The starting design was a 123-residue nanobody modelled against a CdiI immunity protein domain-containing protein from Rossellomorea marisflavi.

Target sequence: MNLESKLEMFKYFLECYFNESANYEGLEELVNVFNEEQIDYRIRLYKELTYILNADHIDYAQDFIWIYGKRKMSKDKVYWLIELIQENVKTY

Starting nanobody sequence: QVQLVESGGGLVQAGGSLRLSCAASGATSGLFRMTWFRQAPGKEREFVAAVDVDDGSTTYLPSVKGRFTISRDNAKNTVYLQMSSLKPEDTAVYYCGGLRPTPWNPEIVEQYWGQGTQVTVSS

In silico complex, binder last:
Amino acid sequence: MNLESKLEMFKYFLECYFNESANYEGLEELVNVFNEEQIDYRIRLYKELTYILNADHIDYAQDFIWIYGKRKMSKDKVYWLIELIQENVKTY
Amino acid sequence: QVQLVESGGGLVQAGGSLRLSCAASGATSGLFRMTWFRQAPGKEREFVAAVDVDDGSTTYLPSVKGRFTISRDNAKNTVYLQMSSLKPEDTAVYYCGGLRPTPWNPEIVEQYWGQGTQVTVSS
Repeated sequence: MNLESKLEMFKYFLECYFNESANYEGLEELVNVFNEEQIDYRIRLYKELTYILNADHIDYAQDFIWIYGKRKMSKDKVYWLIELIQENVKTY
Repeated sequence: QVQLVESGGGLVQAGGSLRLSCAASGATSGLFRMTWFRQAPGKEREFVAAVDVDDGSTTYLPSVKGRFTISRDNAKNTVYLQMSSLKPEDTAVYYCGGLRPTPWNPEIVEQYWGQGTQVTVSS
């Protein structure tokens, strides 16, 4: 479909930054480290998360996190995760 | 050990239907989610659908929603994928998967996979 719907940058974040060895306490720091990535990666992550938030994609994101992030997460926690990333990722 | 065995793949014409089955056996206690994935040649494995073992809630890849239905038979430890309105782009090896939390950290998830079953949709 469109590039945002494939969640390629969210997958990269889950596999390389917020993976099974990470914890919630360290998440903000992981996003700060992600801010060292090139600008188009950061913009794509933000847009992909916006796509998820635009109605009816939280269920898909939850399965996505279970599969690629190897972490069980409630839907409320998925919203919290997305908000935390979007608040801290630098798109400029 | 959890063993997942897929069946029901084959050759079908575009617009047709096919039902895949996945039988789970072995140490299946603790599985909370059963899944289907697919992998076309030269592409990464792609999530297709999932069903919750306890409440039966389902999720779907947006491109298959409305065409595919995942369901589960609790008595047989079997999950199904009913595929309809098939398109050539649905051609892939379809894998059954299972998700379980680890015993020592319930936030961490283990994944189990079957061997896959080939689905080919001709135009």

All structures and rankings here came from computation, so every statement about binding is a prediction rather than a measurement. Numbering runs sequentially along each chain and follows no antibody scheme.

The nanobody lay against a helical stretch of the target and the loop that followed. Its framework residue Phe47 covered target Tyr60, Asp63 and Ile67, while Phe37 and Gln111 also met Ile67. Nanobody Phe32, Arg33 and Leu99 gathered around target Trp66, and Arg33 and Thr59 made polar bonds to target Asp63. In CDR3, Glu107 and Val109 formed backbone hydrogen bonds with target Lys72 and Lys70, respectively.

Each round mutated the nanobody and compared the result with the reference, the best design up to that point.

## Round 1: position 111

The CDR3 mutation p.Gln111Thr ranked far higher than the starting design. Glutamine had rested on target Ile67 and hydrogen-bonded to its backbone, whereas threonine made no lasting contact. Nanobody Arg45 also lost its backbone hydrogen bond to target Tyr68. In exchange, nanobody Phe37 reached Tyr68, Phe47 reached Phe64, and Leu99 reached Ile67. The shorter side chain probably let the hydrophobic surfaces settle together, outweighing the lost hydrogen bonds. This variant became the reference.

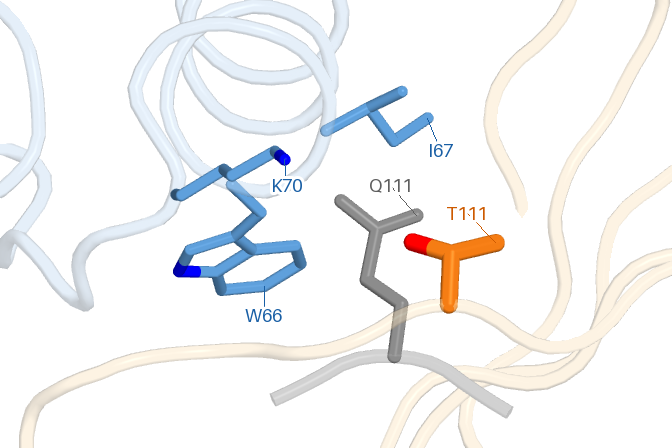
The p.Gln111Thr site with target Trp66, Ile67 and Lys70, showing the old side chain in gray, the new one in orange and target residues in blue. These views use one predicted model apiece and draw its polar contacts as dashes; some don't hold up in repeat predictions, and the text doesn't count them.

## Round 2: positions 35, 59 and 108

Together, p.Thr35Ser, p.Thr59Pro and p.Ile108Val ranked far lower, and the complex could not be modelled reliably. Thr35 had grazed target Ile67, and Ile108 had leaned on target Glu20. Thr59, in CDR2, had touched target Asp59 and hydrogen-bonded to Asp63. Proline cannot donate such a bond, although its share of the loss was not isolated.

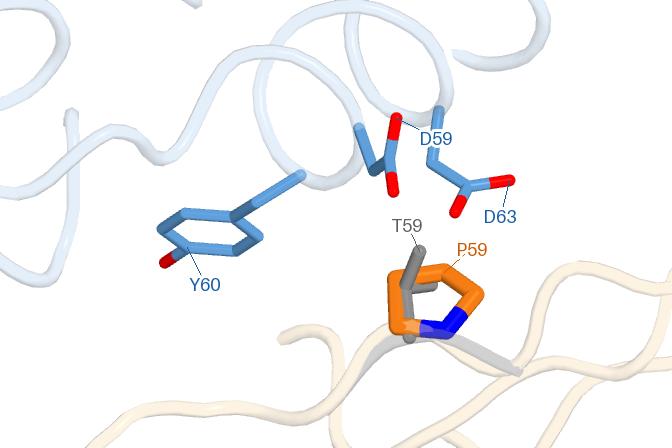
The p.Thr59Pro site, overlaid on the reference pose, with target Asp59, Tyr60 and Asp63.

## Round 3: position 99

With p.Leu99Met, the design fell far below the reference and had no dependable placement. This CDR3 leucine had nestled against target Trp66 and Ile67. Methionine is also hydrophobic but is unbranched and more flexible, suggesting that the site depended on shape as well as hydrophobicity.

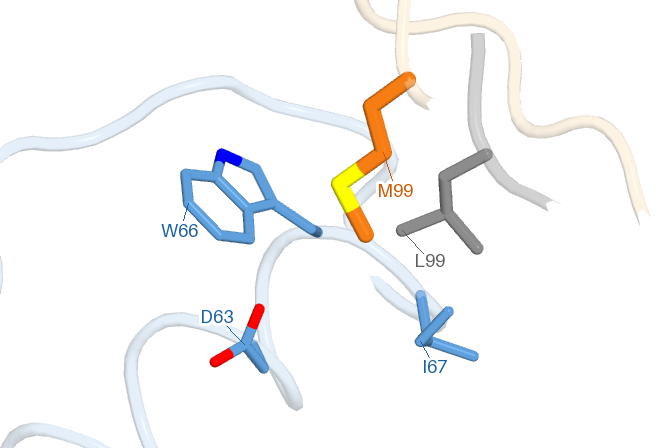
The p.Leu99Met site with target Asp63, Trp66 and Ile67.

## Round 4: positions 32, 50 and 108

The combination of p.Phe32Tyr, p.Ala50Val and p.Ile108Leu ranked much lower, leaving the binding mode uncertain. Phe32 had lain against target Trp66 and Lys72, Ala50 had skirted Asp63, and Ile108 had met Glu20. The added hydroxyl, the extra bulk or the shifted branch could each have disturbed the fit.

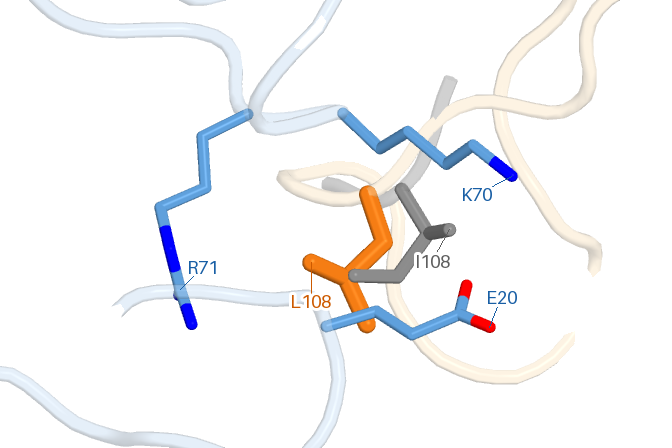
The p.Ile108Leu site with target Glu20, Lys70 and Arg71.

## Round 5: positions 59, 99 and 108

A variant carrying p.Thr59His, p.Leu99Met and p.Ile108Tyr also ranked far lower, without a trustworthy orientation. Rings replaced the smaller side chains beside target Asp63 and Glu20. Because the methionine had been enough to cause a large drop alone, little could be learned about either ring.

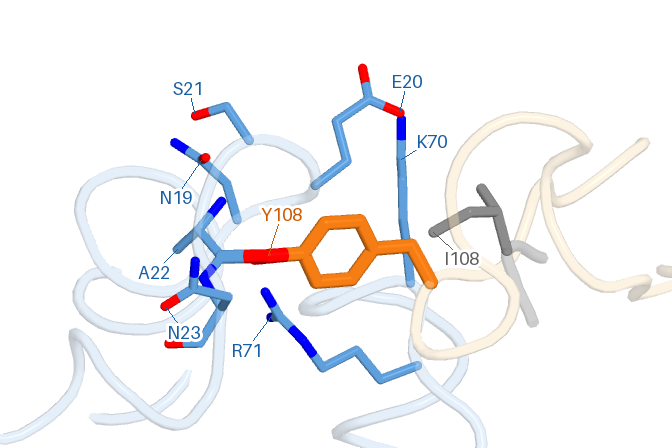
The p.Ile108Tyr site with target Asn19 through Asn23, Lys70 and Arg71.

## Round 6: positions 32, 33 and 50

Introducing p.Phe32Val, p.Arg33Asn and p.Ala50Leu sent the design far down the ranking, and its docking was unresolved. Arg33, in CDR1, had both formed a salt bridge with target Asp63 and lain against Trp66. Asparagine lacks that charge and reach, while valine offered Trp66 less surface and leucine added bulk near Asp63. Any of these may have contributed.

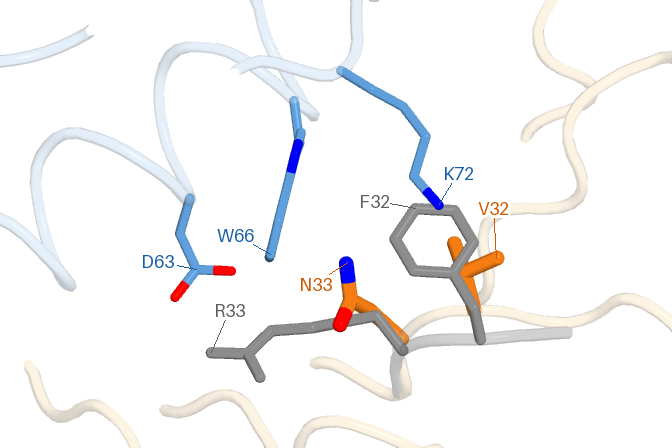
The p.Arg33Asn and p.Phe32Val sites, overlaid on the reference pose, with target Asp63, Trp66 and Lys72.

## Round 7: positions 33, 99 and 108

The mutations p.Arg33Lys, p.Leu99Gly and p.Ile108Phe jointly ranked far lower. Lysine preserved the contacts with target Asp63 and Trp66, and phenylalanine kept Glu20 while adding Arg71. Glycine, however, lost Ile67 and only brushed Trp66.

Elsewhere, nanobody Thr35 and Thr111 gained contacts with target Trp66, and Thr59 with Tyr60. Yet nanobody Phe37 parted from Tyr68, and Phe47 from Phe64 and Ile67. The new contacts apparently could not repay this loss of hydrophobic packing, though no single mutation could be blamed.

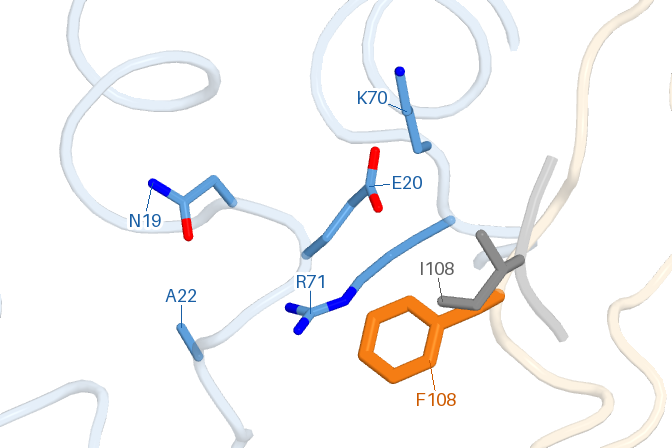
The p.Ile108Phe site with target Asn19, Glu20, Ala22, Lys70 and Arg71.

## Round 8: positions 32, 107 and 108

Combining p.Phe32Pro, p.Glu107Gln and p.Ile108Val gave a much lower rank and no credible arrangement of the chains. The variant gave up the ring beside target Trp66, a negative charge near Lys72 and some bulk beside Glu20. These effects could not be separated.

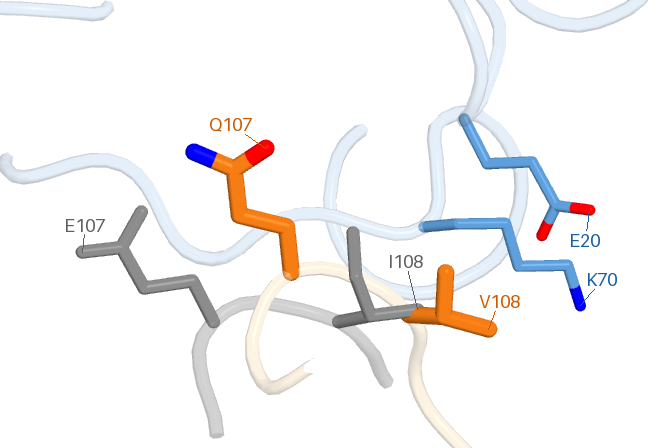
The p.Glu107Gln and p.Ile108Val sites with target Glu20 and Lys70.

## Round 9: position 107

On its own, p.Glu107Arg ranked far lower and left the nanobody's position in doubt. Glu107 had bonded to target Lys72 through its backbone, which arginine could in principle also do, so that contact did not explain the result. A positive charge may have been unwelcome near target Lys70, Arg71 and Lys72.

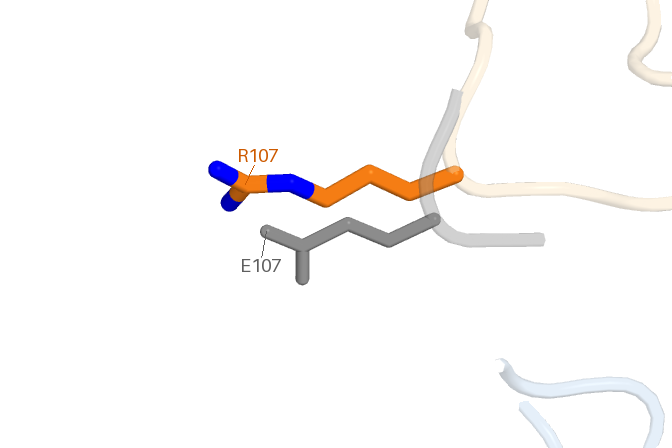
The p.Glu107Arg site, overlaid on the reference pose, with no target residue near enough to draw.

## Round 10: positions 32, 33 and 109

The set p.Phe32Met, p.Arg33Leu and p.Val109Gly landed far beneath the reference, with no reliable model of the complex. Val109 had lain along target Lys70, Arg71 and Lys72, and glycine has no side chain to do so. The ring beside target Trp66 and the charge facing Asp63 were removed too, leaving several plausible causes.

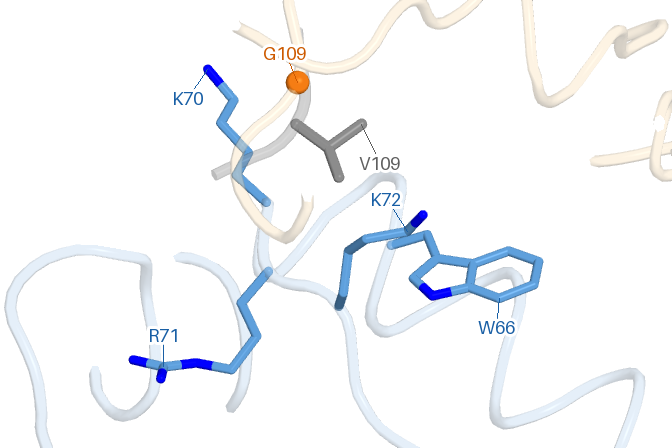
The p.Val109Gly site, overlaid on the reference pose, with target Trp66, Lys70, Arg71 and Lys72.

## Round 11: position 35

The CDR1 mutation p.Thr35Trp ranked much lower, and no convincing complex emerged. Threonine had made only glancing contact with target Ile67. A light contact need not mean spare room, and the large indole may have crowded the interface or the nanobody's own neighboring side chains.

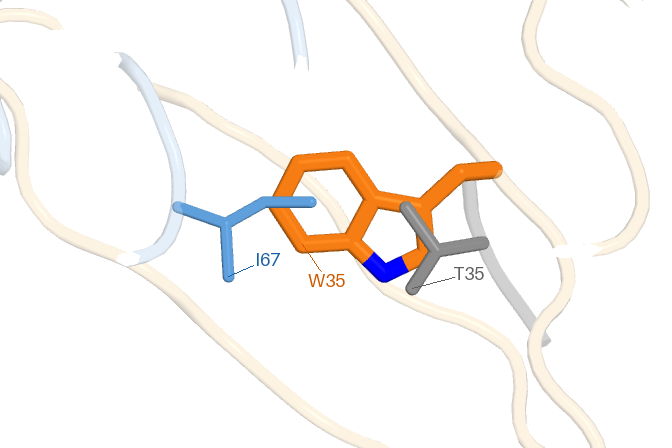
The p.Thr35Trp site with target Ile67.

## Round 12: positions 33, 107 and 108

Made together, p.Arg33Lys, p.Glu107Gln and p.Ile108Thr ranked far lower and could not be placed with assurance. Lysine had reached target Asp63 in round 7, so the salt bridge remained chemically possible. Neutralizing Glu107 or putting a smaller, polar residue beside target Glu20 may have mattered, but neither was tested alone.

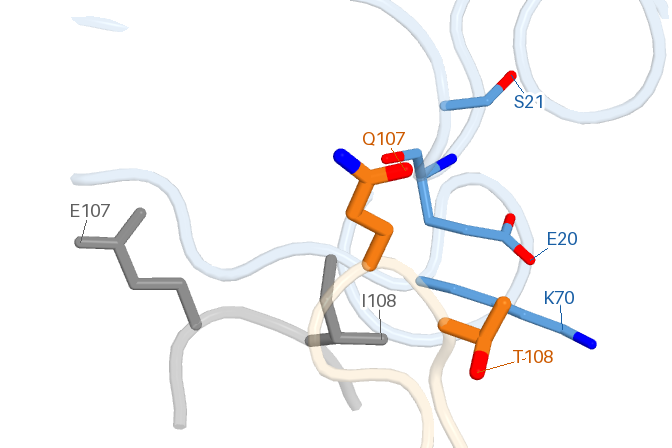
The p.Glu107Gln and p.Ile108Thr sites, overlaid on the reference pose, with target Glu20, Ser21 and Lys70.

## Round 13: position 99

Shortening the side chain with p.Leu99Val lowered the rank sharply. Valine held neither of leucine's contacts with target Trp66 and Ile67, and nanobody Val109 lost touch with target Arg71. Taken with the methionine result, this suggested that the site needed both leucine's reach and its branched tip.

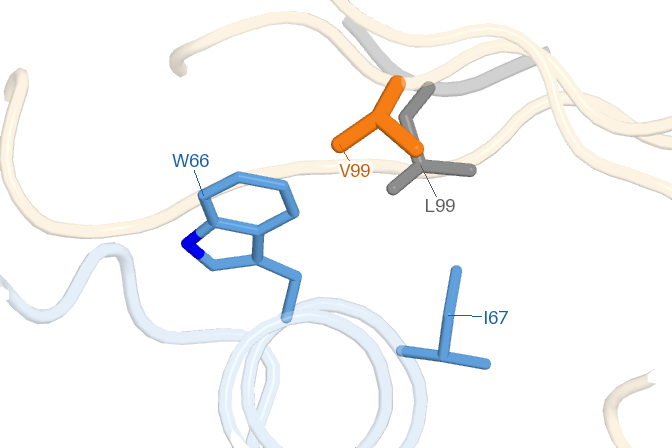
The p.Leu99Val site with target Trp66 and Ile67.

## Round 14: position 107

The design bearing p.Glu107Phe ranked far lower, its orientation again unsettled. The backbone bond to target Lys72 offered no direct explanation. Since an uncharged ring fared poorly just as arginine had, glutamate itself seemed to matter, perhaps by complementing the basic target loop or by maintaining the shape of CDR3.

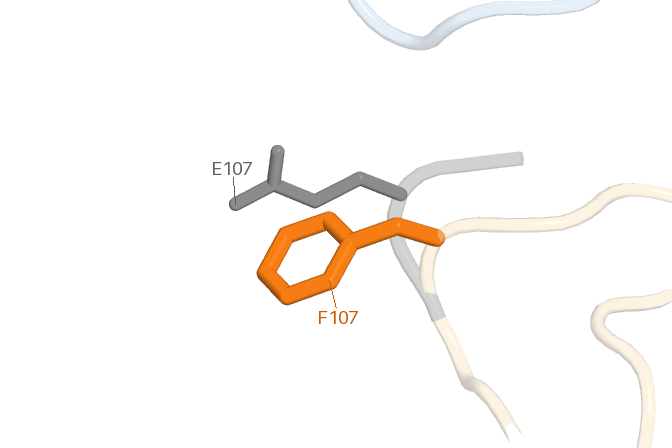
The p.Glu107Phe site, overlaid on the reference pose, with no target residue near enough to draw.

## Round 15: positions 102, 105 and 106

The CDR3 mutations p.Thr102Val, p.Asn105Asp and p.Pro106Glu together ranked higher. Positions 102 and 105 made no persistent target contact before or after, and position 106 merely skimmed target Lys72 in both designs. Their contacts therefore did not account for the gain. Added negative charge may have suited the basic target loop, or CDR3 may have adopted a more favorable shape. All three were carried forward in the new reference.

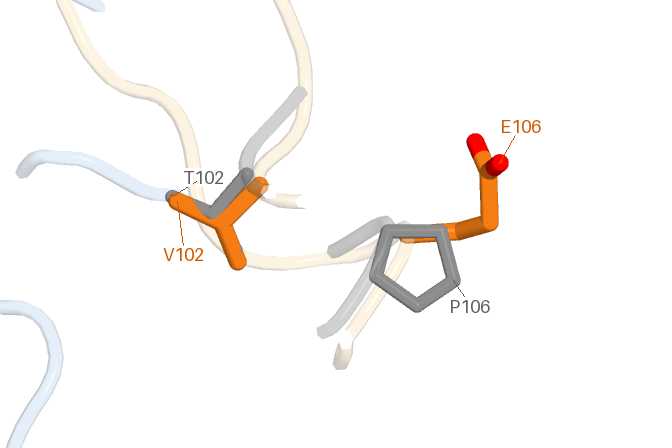
The p.Pro106Glu and p.Thr102Val sites, with no target residue near enough to draw.

## Round 16: positions 29, 32 and 101

Adding p.Ser29Asp, p.Phe32Leu and p.Pro101Leu put the design far below the new reference, with an indeterminate binding mode. Ser29 had no stable target contact, Pro101 had grazed target Lys72, and Phe32 had met both Trp66 and Lys72. Losing the aromatic ring or proline's rigidity could have contributed.

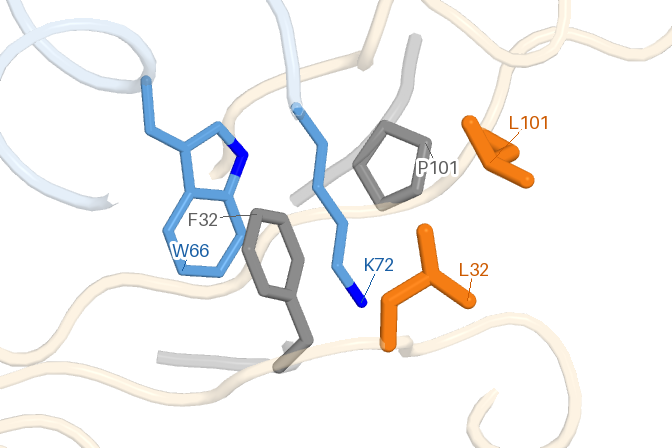
The p.Phe32Leu and p.Pro101Leu sites with target Trp66 and Lys72.

## Round 17: position 109

A far lower rank followed p.Val109Ser, and the model of the complex was unreliable. In the reference, valine touched target Trp66 as well as Lys70, Arg71 and Lys72, and its backbone bonded to Lys70. Small, polar serine probably could not cover the indole and the hydrocarbon stems of those basic residues, a shortcoming shared by glycine.

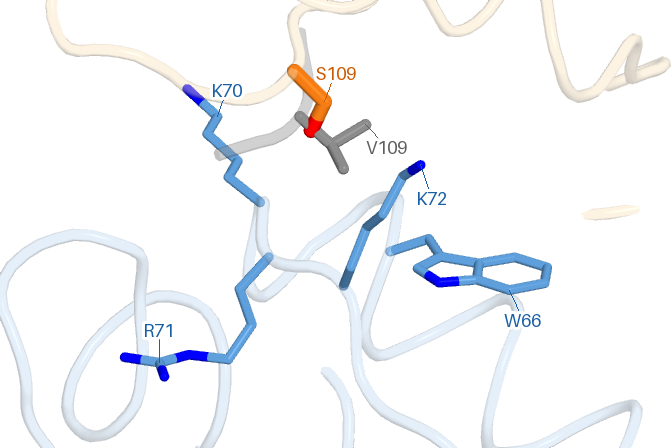
The p.Val109Ser site, overlaid on the reference pose, with target Trp66, Lys70, Arg71 and Lys72.

## Round 18: position 32

Tested alone, p.Phe32Leu ranked far lower and yielded no well-defined complex. Leucine retained hydrophobicity but lacked the flat ring that had met target Trp66 and Lys72. Every replacement here, including tyrosine, had appeared in a much lower-ranked design, suggesting a close fit for phenylalanine, though only leucine was isolated.

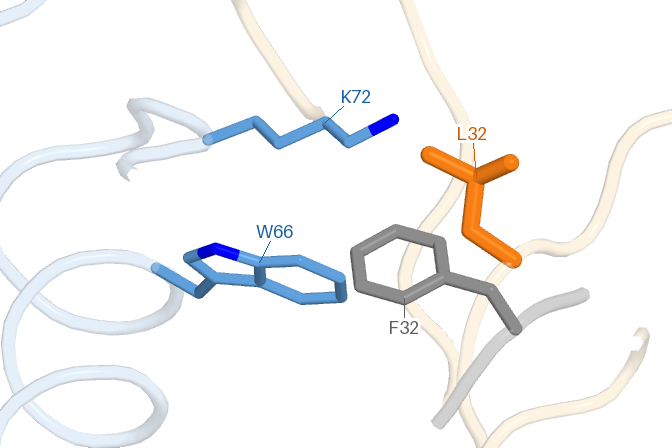
The p.Phe32Leu site with target Trp66 and Lys72.

## The resulting design

The best design was that of round 15, carrying p.Thr102Val, p.Asn105Asp, p.Pro106Glu and p.Gln111Thr. It ranked far higher than the start, and its interface was predicted with moderate confidence.

Final nanobody sequence: QVQLVESGGGLVQAGGSLRLSCAASGATSGLFRMTWFRQAPGKEREFVAAVDVDDGSTTYLPSVKGRFTISRDNAKNTVYLQMSSLKPEDTAVYYCGGLRPVPWDEEIVETYWGQGTQVTVSS

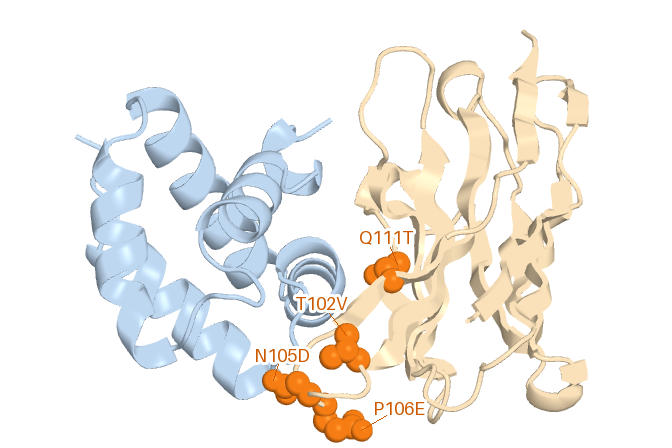
The whole final complex, with the target in pale blue, the nanobody in pale orange and side chains differing from the start as orange spheres.

## What the target favored

The predictions favored close hydrophobic packing around target Trp66 and Ile67, supplied by nanobody Phe32, Leu99 and Val109, with threonine rather than glutamine at 111. Framework Phe37 and Phe47 extended that surface across target Tyr60, Phe64 and Tyr68.

Around this core, the models paired target Asp63 with a positive side chain at nanobody position 33 and a hydrogen-bonding threonine at 59, although neither was varied alone. Nanobody Glu44 and Glu46, never mutated, formed salt bridges with target Lys11 and Lys6, respectively. Along the target's Lys70 to Lys72 loop, the predictions favored backbone pairing through positions 107 and 109, glutamate at 107 and possibly further acidic residues nearby.

The changes they disfavored most clearly were leucine at 32, tryptophan at 35, methionine or valine at 99, arginine or phenylalanine at 107, and serine at 109. Within the hydrophobic core, even chemically similar side chains were predicted to be poor substitutes.